Nanobody design against an Ottowia blue light sensor protein

Target sequence: MLIDYFLYTSCLPDDADASSVPAIVKQARALNASAGITGVLAFDGECFVQYVEGPPDAVQKLAAALARDTRHTRFKLHTQGSIELAERRFSAWQMGYADMDVAGEDLVIPTLAGLDGDAALDYFLNHAPALDFA

Starting nanobody sequence: QVQLQESGGGLVQPGGSLRLSCTASESILSFFYMGWYRQISGKERELVARIRIVIDKTDYSDSVKGRFTITRDNTKNTVYLQMNSLKRGDTAVYYCNAVRVRNGKKTDIWGQGTQVTVSS

Co-folded model of the target and the binder:
Amino acid sequence: MLIDYFLYTSCLPDDADASSVPAIVKQARALNASAGITGVLAFDGECFVQYVEGPPDAVQKLAAALARDTRHTRFKLHTQGSIELAERRFSAWQMGYADMDVAGEDLVIPTLAGLDGDAALDYFLNHAPALDFA
Amino acid sequence: QVQLQESGGGLVQPGGSLRLSCTASESILSFFYMGWYRQISGKERELVARIRIVIDKTDYSDSVKGRFTITRDNTKNTVYLQMNSLKRGDTAVYYCNAVRVRNGKKTDIWGQGTQVTVSS
Repeated sequence: MLIDYFLYTSCLPDDADASSVPAIVKQARALNASAGITGVLAFDGECFVQYVEGPPDAVQKLAAALARDTRHTRFKLHTQGSIELAERRFSAWQMGYADMDVAGEDLVIPTLAGLDGDAALDYFLNHAPALDFA
Repeated sequence: QVQLQESGGGLVQPGGSLRLSCTASESILSFFYMGWYRQISGKERELVARIRIVIDKTDYSDSVKGRFTITRDNTKNTVYLQMNSLKRGDTAVYYCNAVRVRNGKKTDIWGQGTQVTVSS
């Protein structure tokens, strides 16, 4: 199947705290399920990384919406594209924690934020299985 | 400064139950983690149970899994630890903990601790 995808990092605004994130996640889960979007949002208490895959039109609309969204700052698109996959990389849209104190196999958002292109995507995909999802 | 107040500790017989409470001086929705650690005499403080506040997911140590349950009431800014089937080995000072992330750093906030003693 032909899908579009993107991977970005961002952070909460300096004057915000984590209390807004549960409502953001609830809305995103509902909208992404209806749009056929799968992927992962990870949160480390301050910053996000998200991988999104799905129908080209739905993914393009979501990318535009995220770029305009004022509930986060320091938005950086690390990679995007179109790819032919036999099956999705993720079966649903999920959210997880990226604990910054754990070394080794865990996803570290600052480390990923320093990578570009396929290196960032490879890092994400290799570390995403260690996330504990809700 | 955020403050945490524990209550509910005490003396209980083996097989008994206790419920600990921890109330924060502000909304717990802003925390990354909130939960309980304990310090058994002569040992280092260890995780008992915690909630990943944003995703509402719980973590338990293996030694308490199936016997202890952590819950929360956001309207009261309170986290609870229901401790069932208590054993003498559960005797410890239990500390409430909350974690906030700011400027790339995790900050731990601790309560004063509450004693739980399991003895006949």

The nanobody starts against a site combining the target's helical S19, V21 and P22, strand residues F43 and Y97, and acidic loop residues including D44, E46, D99 and D132. Numbering is sequential along each chain, not by an antibody scheme. All structures and outcomes here are computed, with nothing measured in an assay. The starting design is the first lead, and swaps always refer to nanobody residues.

1. G104->S changes a CDR3 residue whose backbone hydrogen-bonds to target E46. The swap is predicted to have a roughly neutral influence on binding, so the current lead stays. Serine keeps that bond, which needs no side chain.

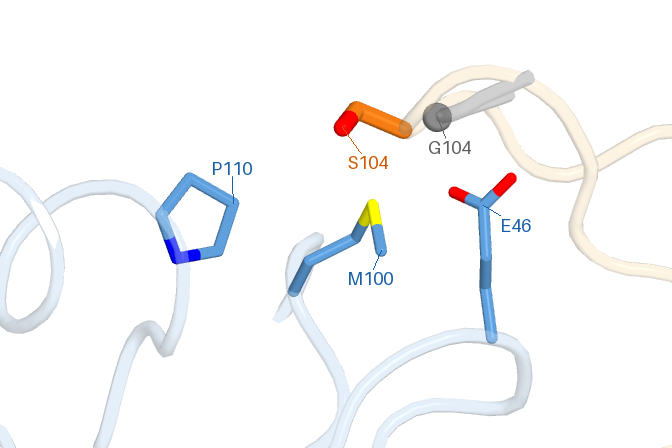
G104->S near target E46, M100 and P110, with the old side chain gray, the new one orange and target residues blue. Each close-up shows one of several predicted models, with close polar atoms joined by dashes; the discussion ignores those that don't recur across predictions.

2. F32->V and Y33->M in CDR1 accompany V54->H in CDR2. All three old residues touch target Y97; F32 also covers target F43 to G45, Y33 hydrogen-bonds to target D99, and V54 meets target V21, P22 and F43. Of the two designs, the current lead is by far the better predicted binder. The variant cannot be placed reliably. Losing aromatic rings while adding polarity at a hydrophobic patch may explain this, but no swap is isolated.

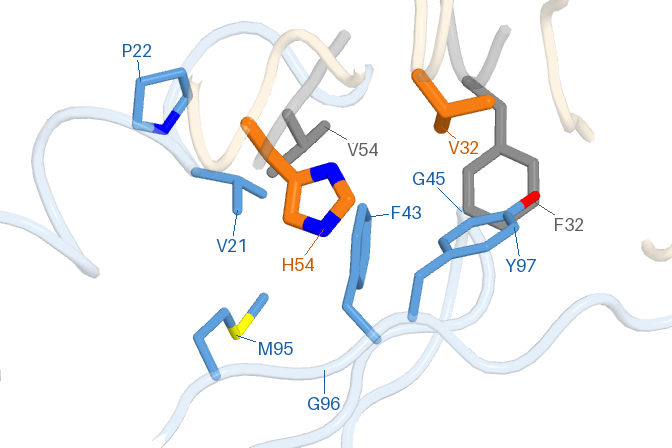
V54->H and F32->V near target V21, P22, F43 and Y97.

3. L29->V in CDR1 joins R52->L and I53->F in CDR2. L29 touches target S19, R52 touches target Y97 and salt-bridges target D132, and I53's backbone bonds to target Y97. Benchmarked against the current lead, the variant ranks about equally for predicted binding and is not kept. V29 adds a backbone bond to target S19, L52 retains the Y97 contact, and F53 has no lasting partner. Nanobody R50 takes over the D132 bridge, so gains may offset losses.

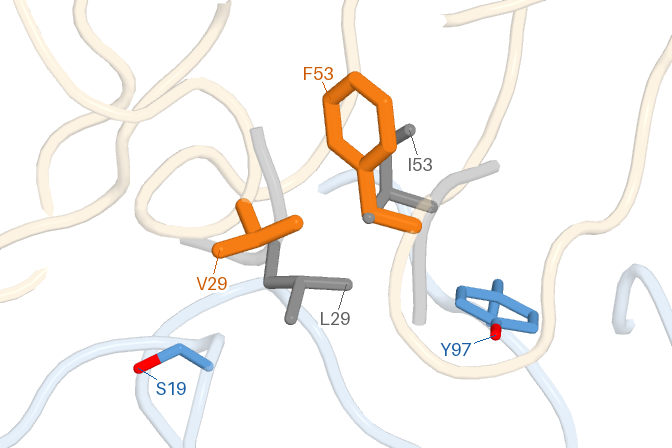
L29->V and I53->F near target S19 and Y97.

4. V101->A and N103->D alter CDR3, where V101 rests against target G45, E46 and M100 and N103's backbone bonds to target E46. The variant is predicted to be strongly affinity-lowering and is dropped. No dependable complex emerges. Alanine offers less surface and aspartate brings negative charge to an acidic loop; either could be responsible.

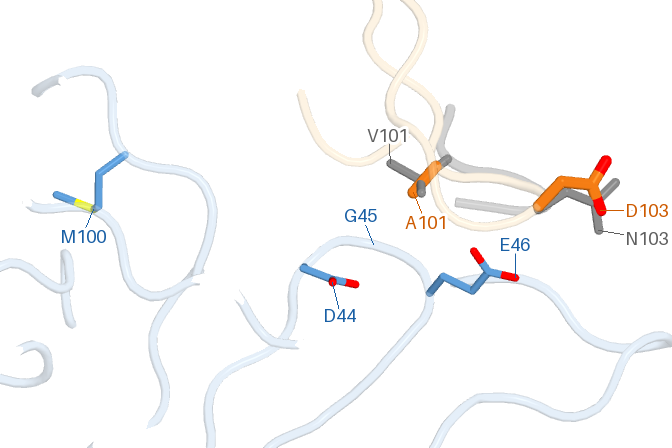
V101->A and N103->D near target D44, G45, E46 and M100.

5. G104->I replaces the glycine whose backbone bonds to target E46. The swap is predicted to disfavor binding heavily and is discarded. The model finds no convincing placement. Since serine is tolerated, isoleucine's branched bulk probably crowds or strains the loop.

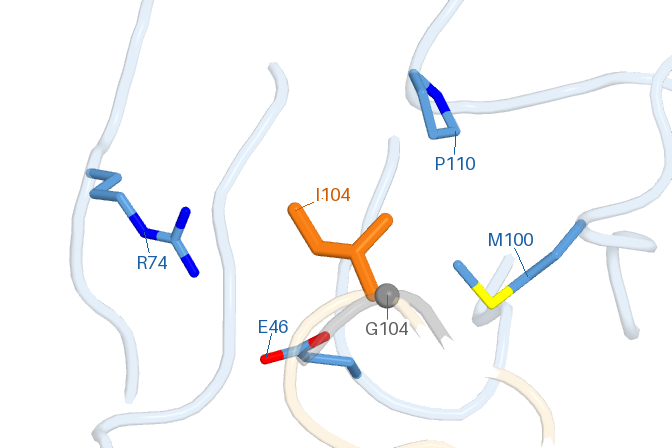
G104->I near target E46, R74, M100 and P110.

6. V54->P and I55->D change CDR2. V54 touches target V21, P22 and F43 and bonds through its backbone to target Y97, while I55 touches target M95, Y97 and A134. Of the two designs, the variant is the better predicted binder and becomes the current lead. P54 sits against target A18, P22 and Y97, and D55 touches only Y97. Several contacts vanish, so they do not explain the gain; proline may stiffen the loop, though its share is unknown.

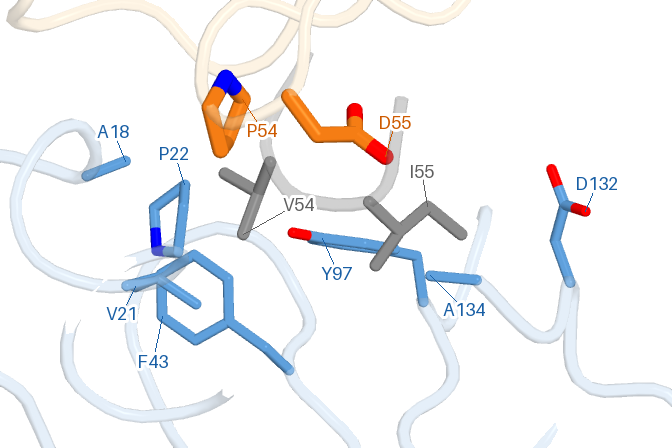
V54->P and I55->D near target A18, P22, Y97 and A134.

7. L29->K and P54->L replace a leucine now touching target D17 and the proline against target A18, P22 and Y97. Against the current lead, the variant ranks far lower for predicted binding and is set aside. K29 only grazes target D17 and A18, while L54 adds target V21 and F43. Poorer CDR1 packing or lost proline rigidity may outweigh that extra contact.

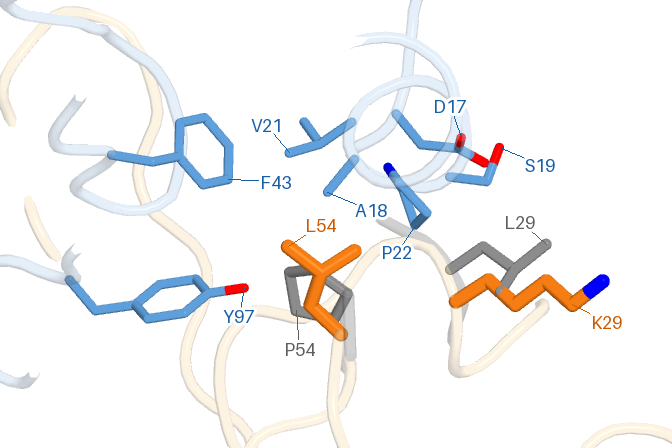
P54->L and L29->K near target D17, A18, V21, F43 and Y97.

8. K106->W replaces a CDR3 lysine lying against target M100. The variant is predicted to be affinity-lowering and is not kept. Tryptophan spreads over target D99, M100 and D101, while nanobody V101 loses target D44. A flexible cation probably suits this acidic stretch better than a large ring.

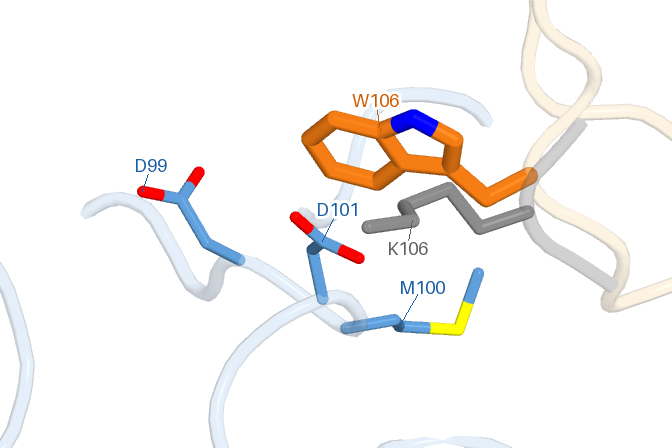
K106->W near target D99, M100 and D101.

9. R102->K changes a CDR3 arginine that just brushes target G45 and E46. Its predicted influence on binding is about neutral, and the current lead stands. Lysine salt-bridges target D14, but nanobody K106 loses target M100. The charge is conserved, and these small changes may cancel.

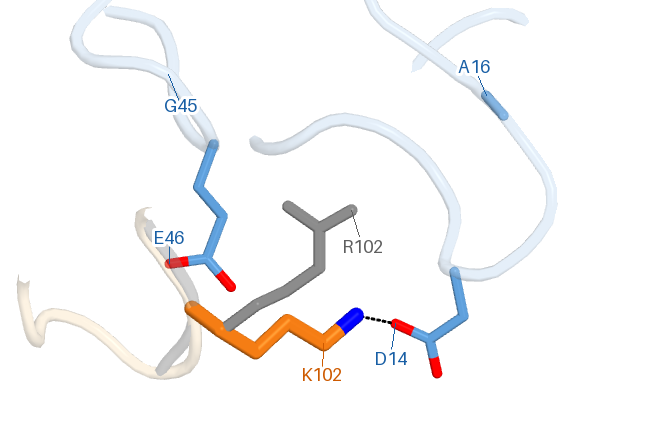
R102->K near target D14, G45 and E46.

10. R52->Q replaces the arginine that lies against target Y97 and salt-bridges target D132. Of the two designs, the current lead is predicted to bind far better and stays. The variant has no trustworthy modelled position. Glutamine lacks the charge, yet leucine passes in trial 3, so dependence on arginine probably varies with the surrounding residues.

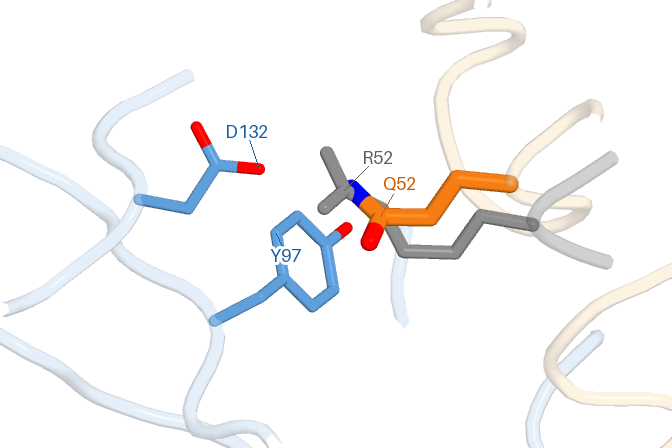
R52->Q near target Y97 and D132.

11. F32->Y adds a hydroxyl to the ring covering target F43, D44, G45 and Y97. Benchmarked against the current lead, the variant ranks higher for predicted binding and replaces it. Tyrosine keeps those contacts and hydrogen-bonds to the backbone of target F43 and A98. The hydroxyl likely anchors a ring that already fits.

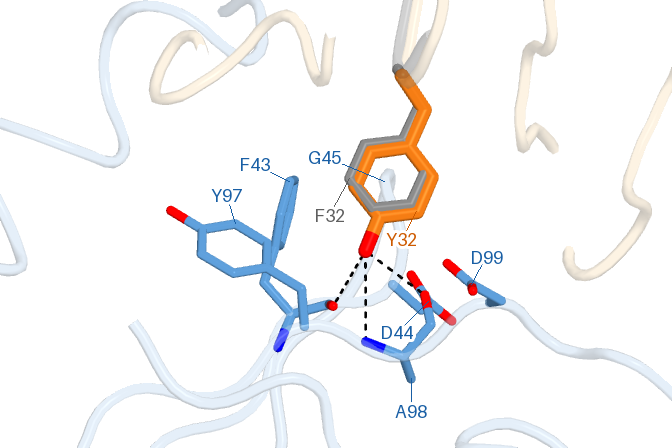
F32->Y near target F43, G45, Y97 and A98.

12. L29->I and Y32->K alter CDR1. L29 now touches target D17 and S19, and Y32 lies between target F43 and Y97, bonded to the target backbone. The variant is predicted to be sharply affinity-lowering and is dropped. I29 keeps only D17. K32 bonds to the backbone of target D44, A98 and D99 but loses F43, G45 and Y97. Polar bonds may not replace ring packing, although I29 could also contribute.

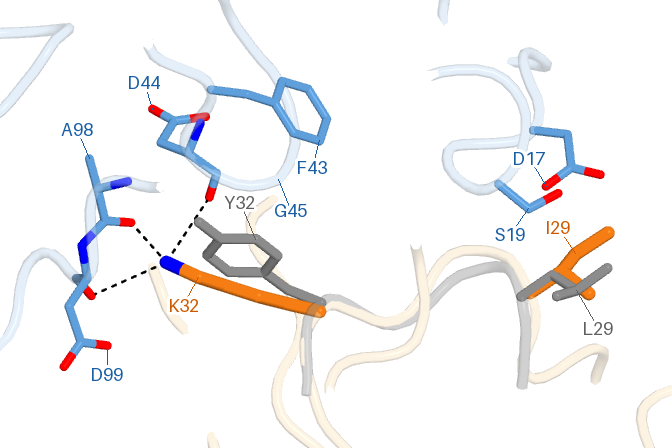
Y32->K and L29->I near target D17, S19, F43, D44 and A98.

13. Y32->L, Y33->M and G104->N replace the anchored tyrosine, its neighbor that skims target D99, and the glycine bonded to target E46. Together they are predicted to disfavor binding, and the current lead stays. L32 touches only target G45 and Y97, and M33 makes no persistent contact. N104 keeps the E46 bond and reaches target P110. Losing Y32's bonds is a plausible cause, though untested alone.

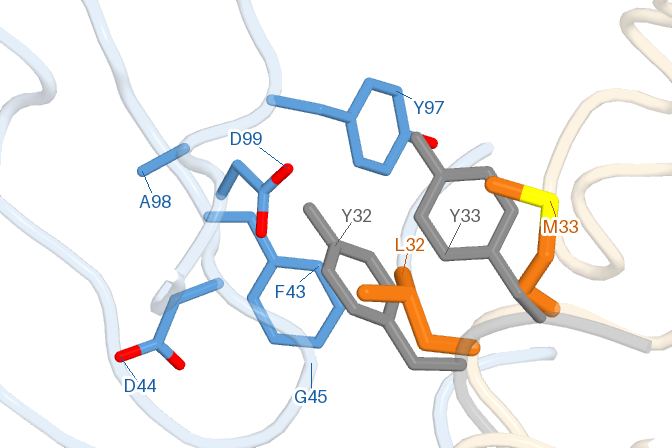
Y32->L and Y33->M near target F43, G45, Y97 and D99.

14. S27->Y and L29->M in CDR1 come with I53->L in CDR2. L29 touches target D17 and S19, while neither S27 nor I53 consistently reaches the target. Of the two designs, the variant is the better predicted binder and becomes the current lead. Y27 rests on target D17, and M29 spans target D17 to S19 with a backbone bond to A18. L53 remains unengaged, while nanobody P54 gains target V21. Broader coverage here likely helps, but the swaps share the credit.

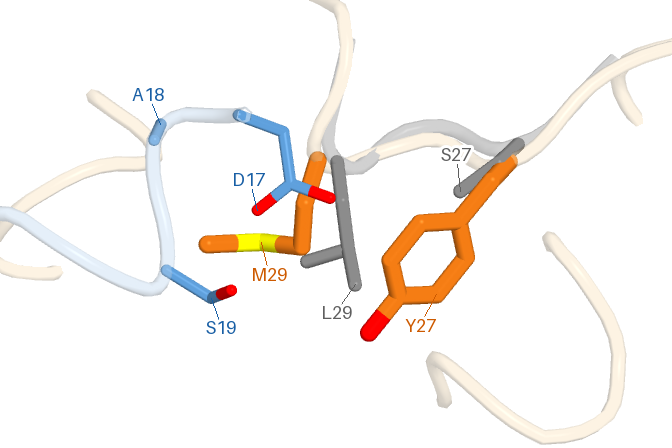
L29->M and S27->Y near target D17, A18 and S19.

15. R50->T in CDR2 joins V101->R in CDR3. R50 salt-bridges target D99, and V101 lies against target D44 to E46 and M100. Against the current lead, the variant ranks lower for predicted binding and is not kept. T50 loses touch with the target. R101 bridges target D44 and bonds to target M100's backbone but loses G45, while nanobody K106 bridges target D101. These new pairs apparently cannot make up for the lost bridge or valine's fit.

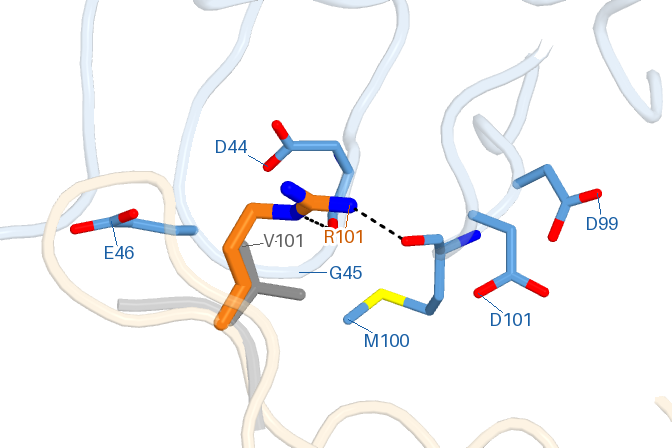
V101->R near target D44, G45, E46 and M100.

16. R52->F replaces the arginine engaging target Y97 and D132. The variant is predicted to be strongly affinity-lowering and is discarded. Phenylalanine keeps Y97 and nanobody R50 picks up D132, but nanobody Y27 and M29 lose target D17, and M29 loses its bond to A18. R50 also steps in during trial 3, so the damage may come from a shift that loosens CDR1.

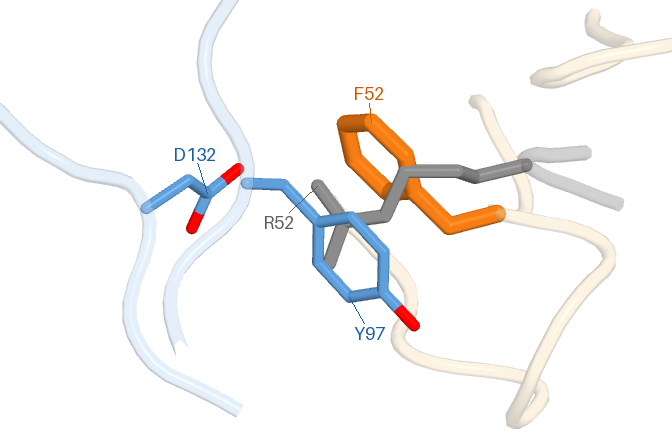
R52->F near target Y97 and D132.

17. Y27->S and Y32->W replace the ring on target D17 and the ring bonded to target F43 and A98. The pair is predicted to disfavor binding greatly and is dropped. S27 hydrogen-bonds to target D17. W32 extends onto target A98 and D99 without tyrosine's bonds, while nanobody P54 loses target A18 and V21, and nanobody V101 loses target D44. The larger ring may displace neighboring loops, though the swaps are not separated.

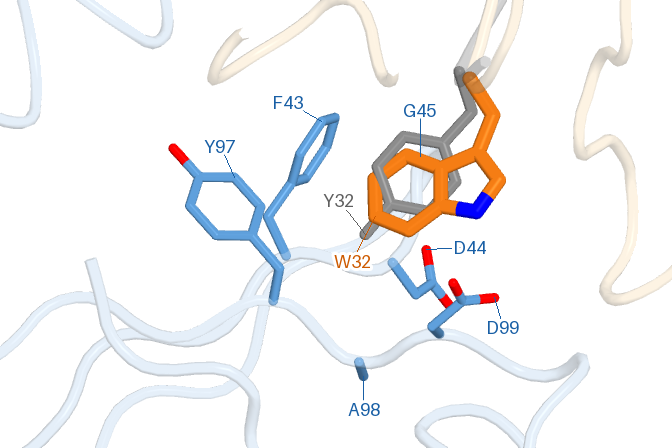
Y32->W near target F43, Y97, A98 and D99.

The best design overall comes from trial 14 and carries S27->Y, L29->M, F32->Y, I53->L, V54->P and I55->D. It is predicted to bind far better than the start, with a confidently modelled interface.

Final nanobody sequence: QVQLQESGGGLVQPGGSLRLSCTASEYIMSFYYMGWYRQISGKERELVARIRLPDDKTDYSDSVKGRFTITRDNTKNTVYLQMNSLKRGDTAVYYCNAVRVRNGKKTDIWGQGTQVTVSS

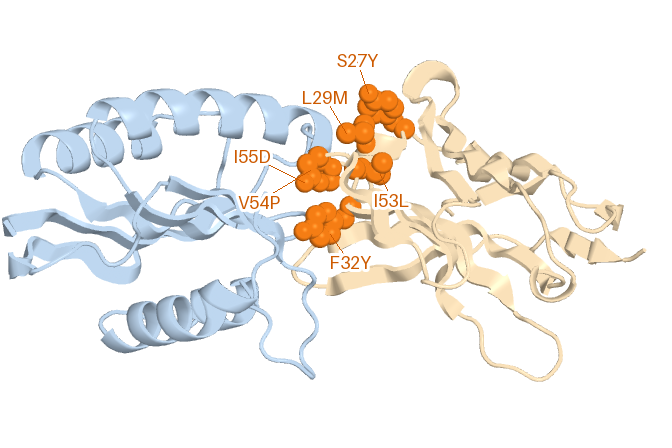
The final complex, with the target pale blue, the nanobody pale orange and side chains that differ from the start as orange spheres.

The predictions favor tyrosine at nanobody position 32, packed between target F43 and Y97 and bonded to the target backbone. They favor arginine at nanobody 52 for target Y97 and D132, supported by nanobody R50 at target D99 and K57 at D132. Nanobody Y27 and M29 cover target D17 to S19, and P54 and D55 meet target Y97, though these four are supported only in combination. In CDR3, the predictions favor keeping a compact valine at 101, glycine or serine at 104 beside target E46, and lysine over tryptophan at 106. They argue against isoleucine at 104, glutamine or phenylalanine at 52 and, less directly, replacing tyrosine 32 or putting aspartate at 103 beside the target's acidic loop.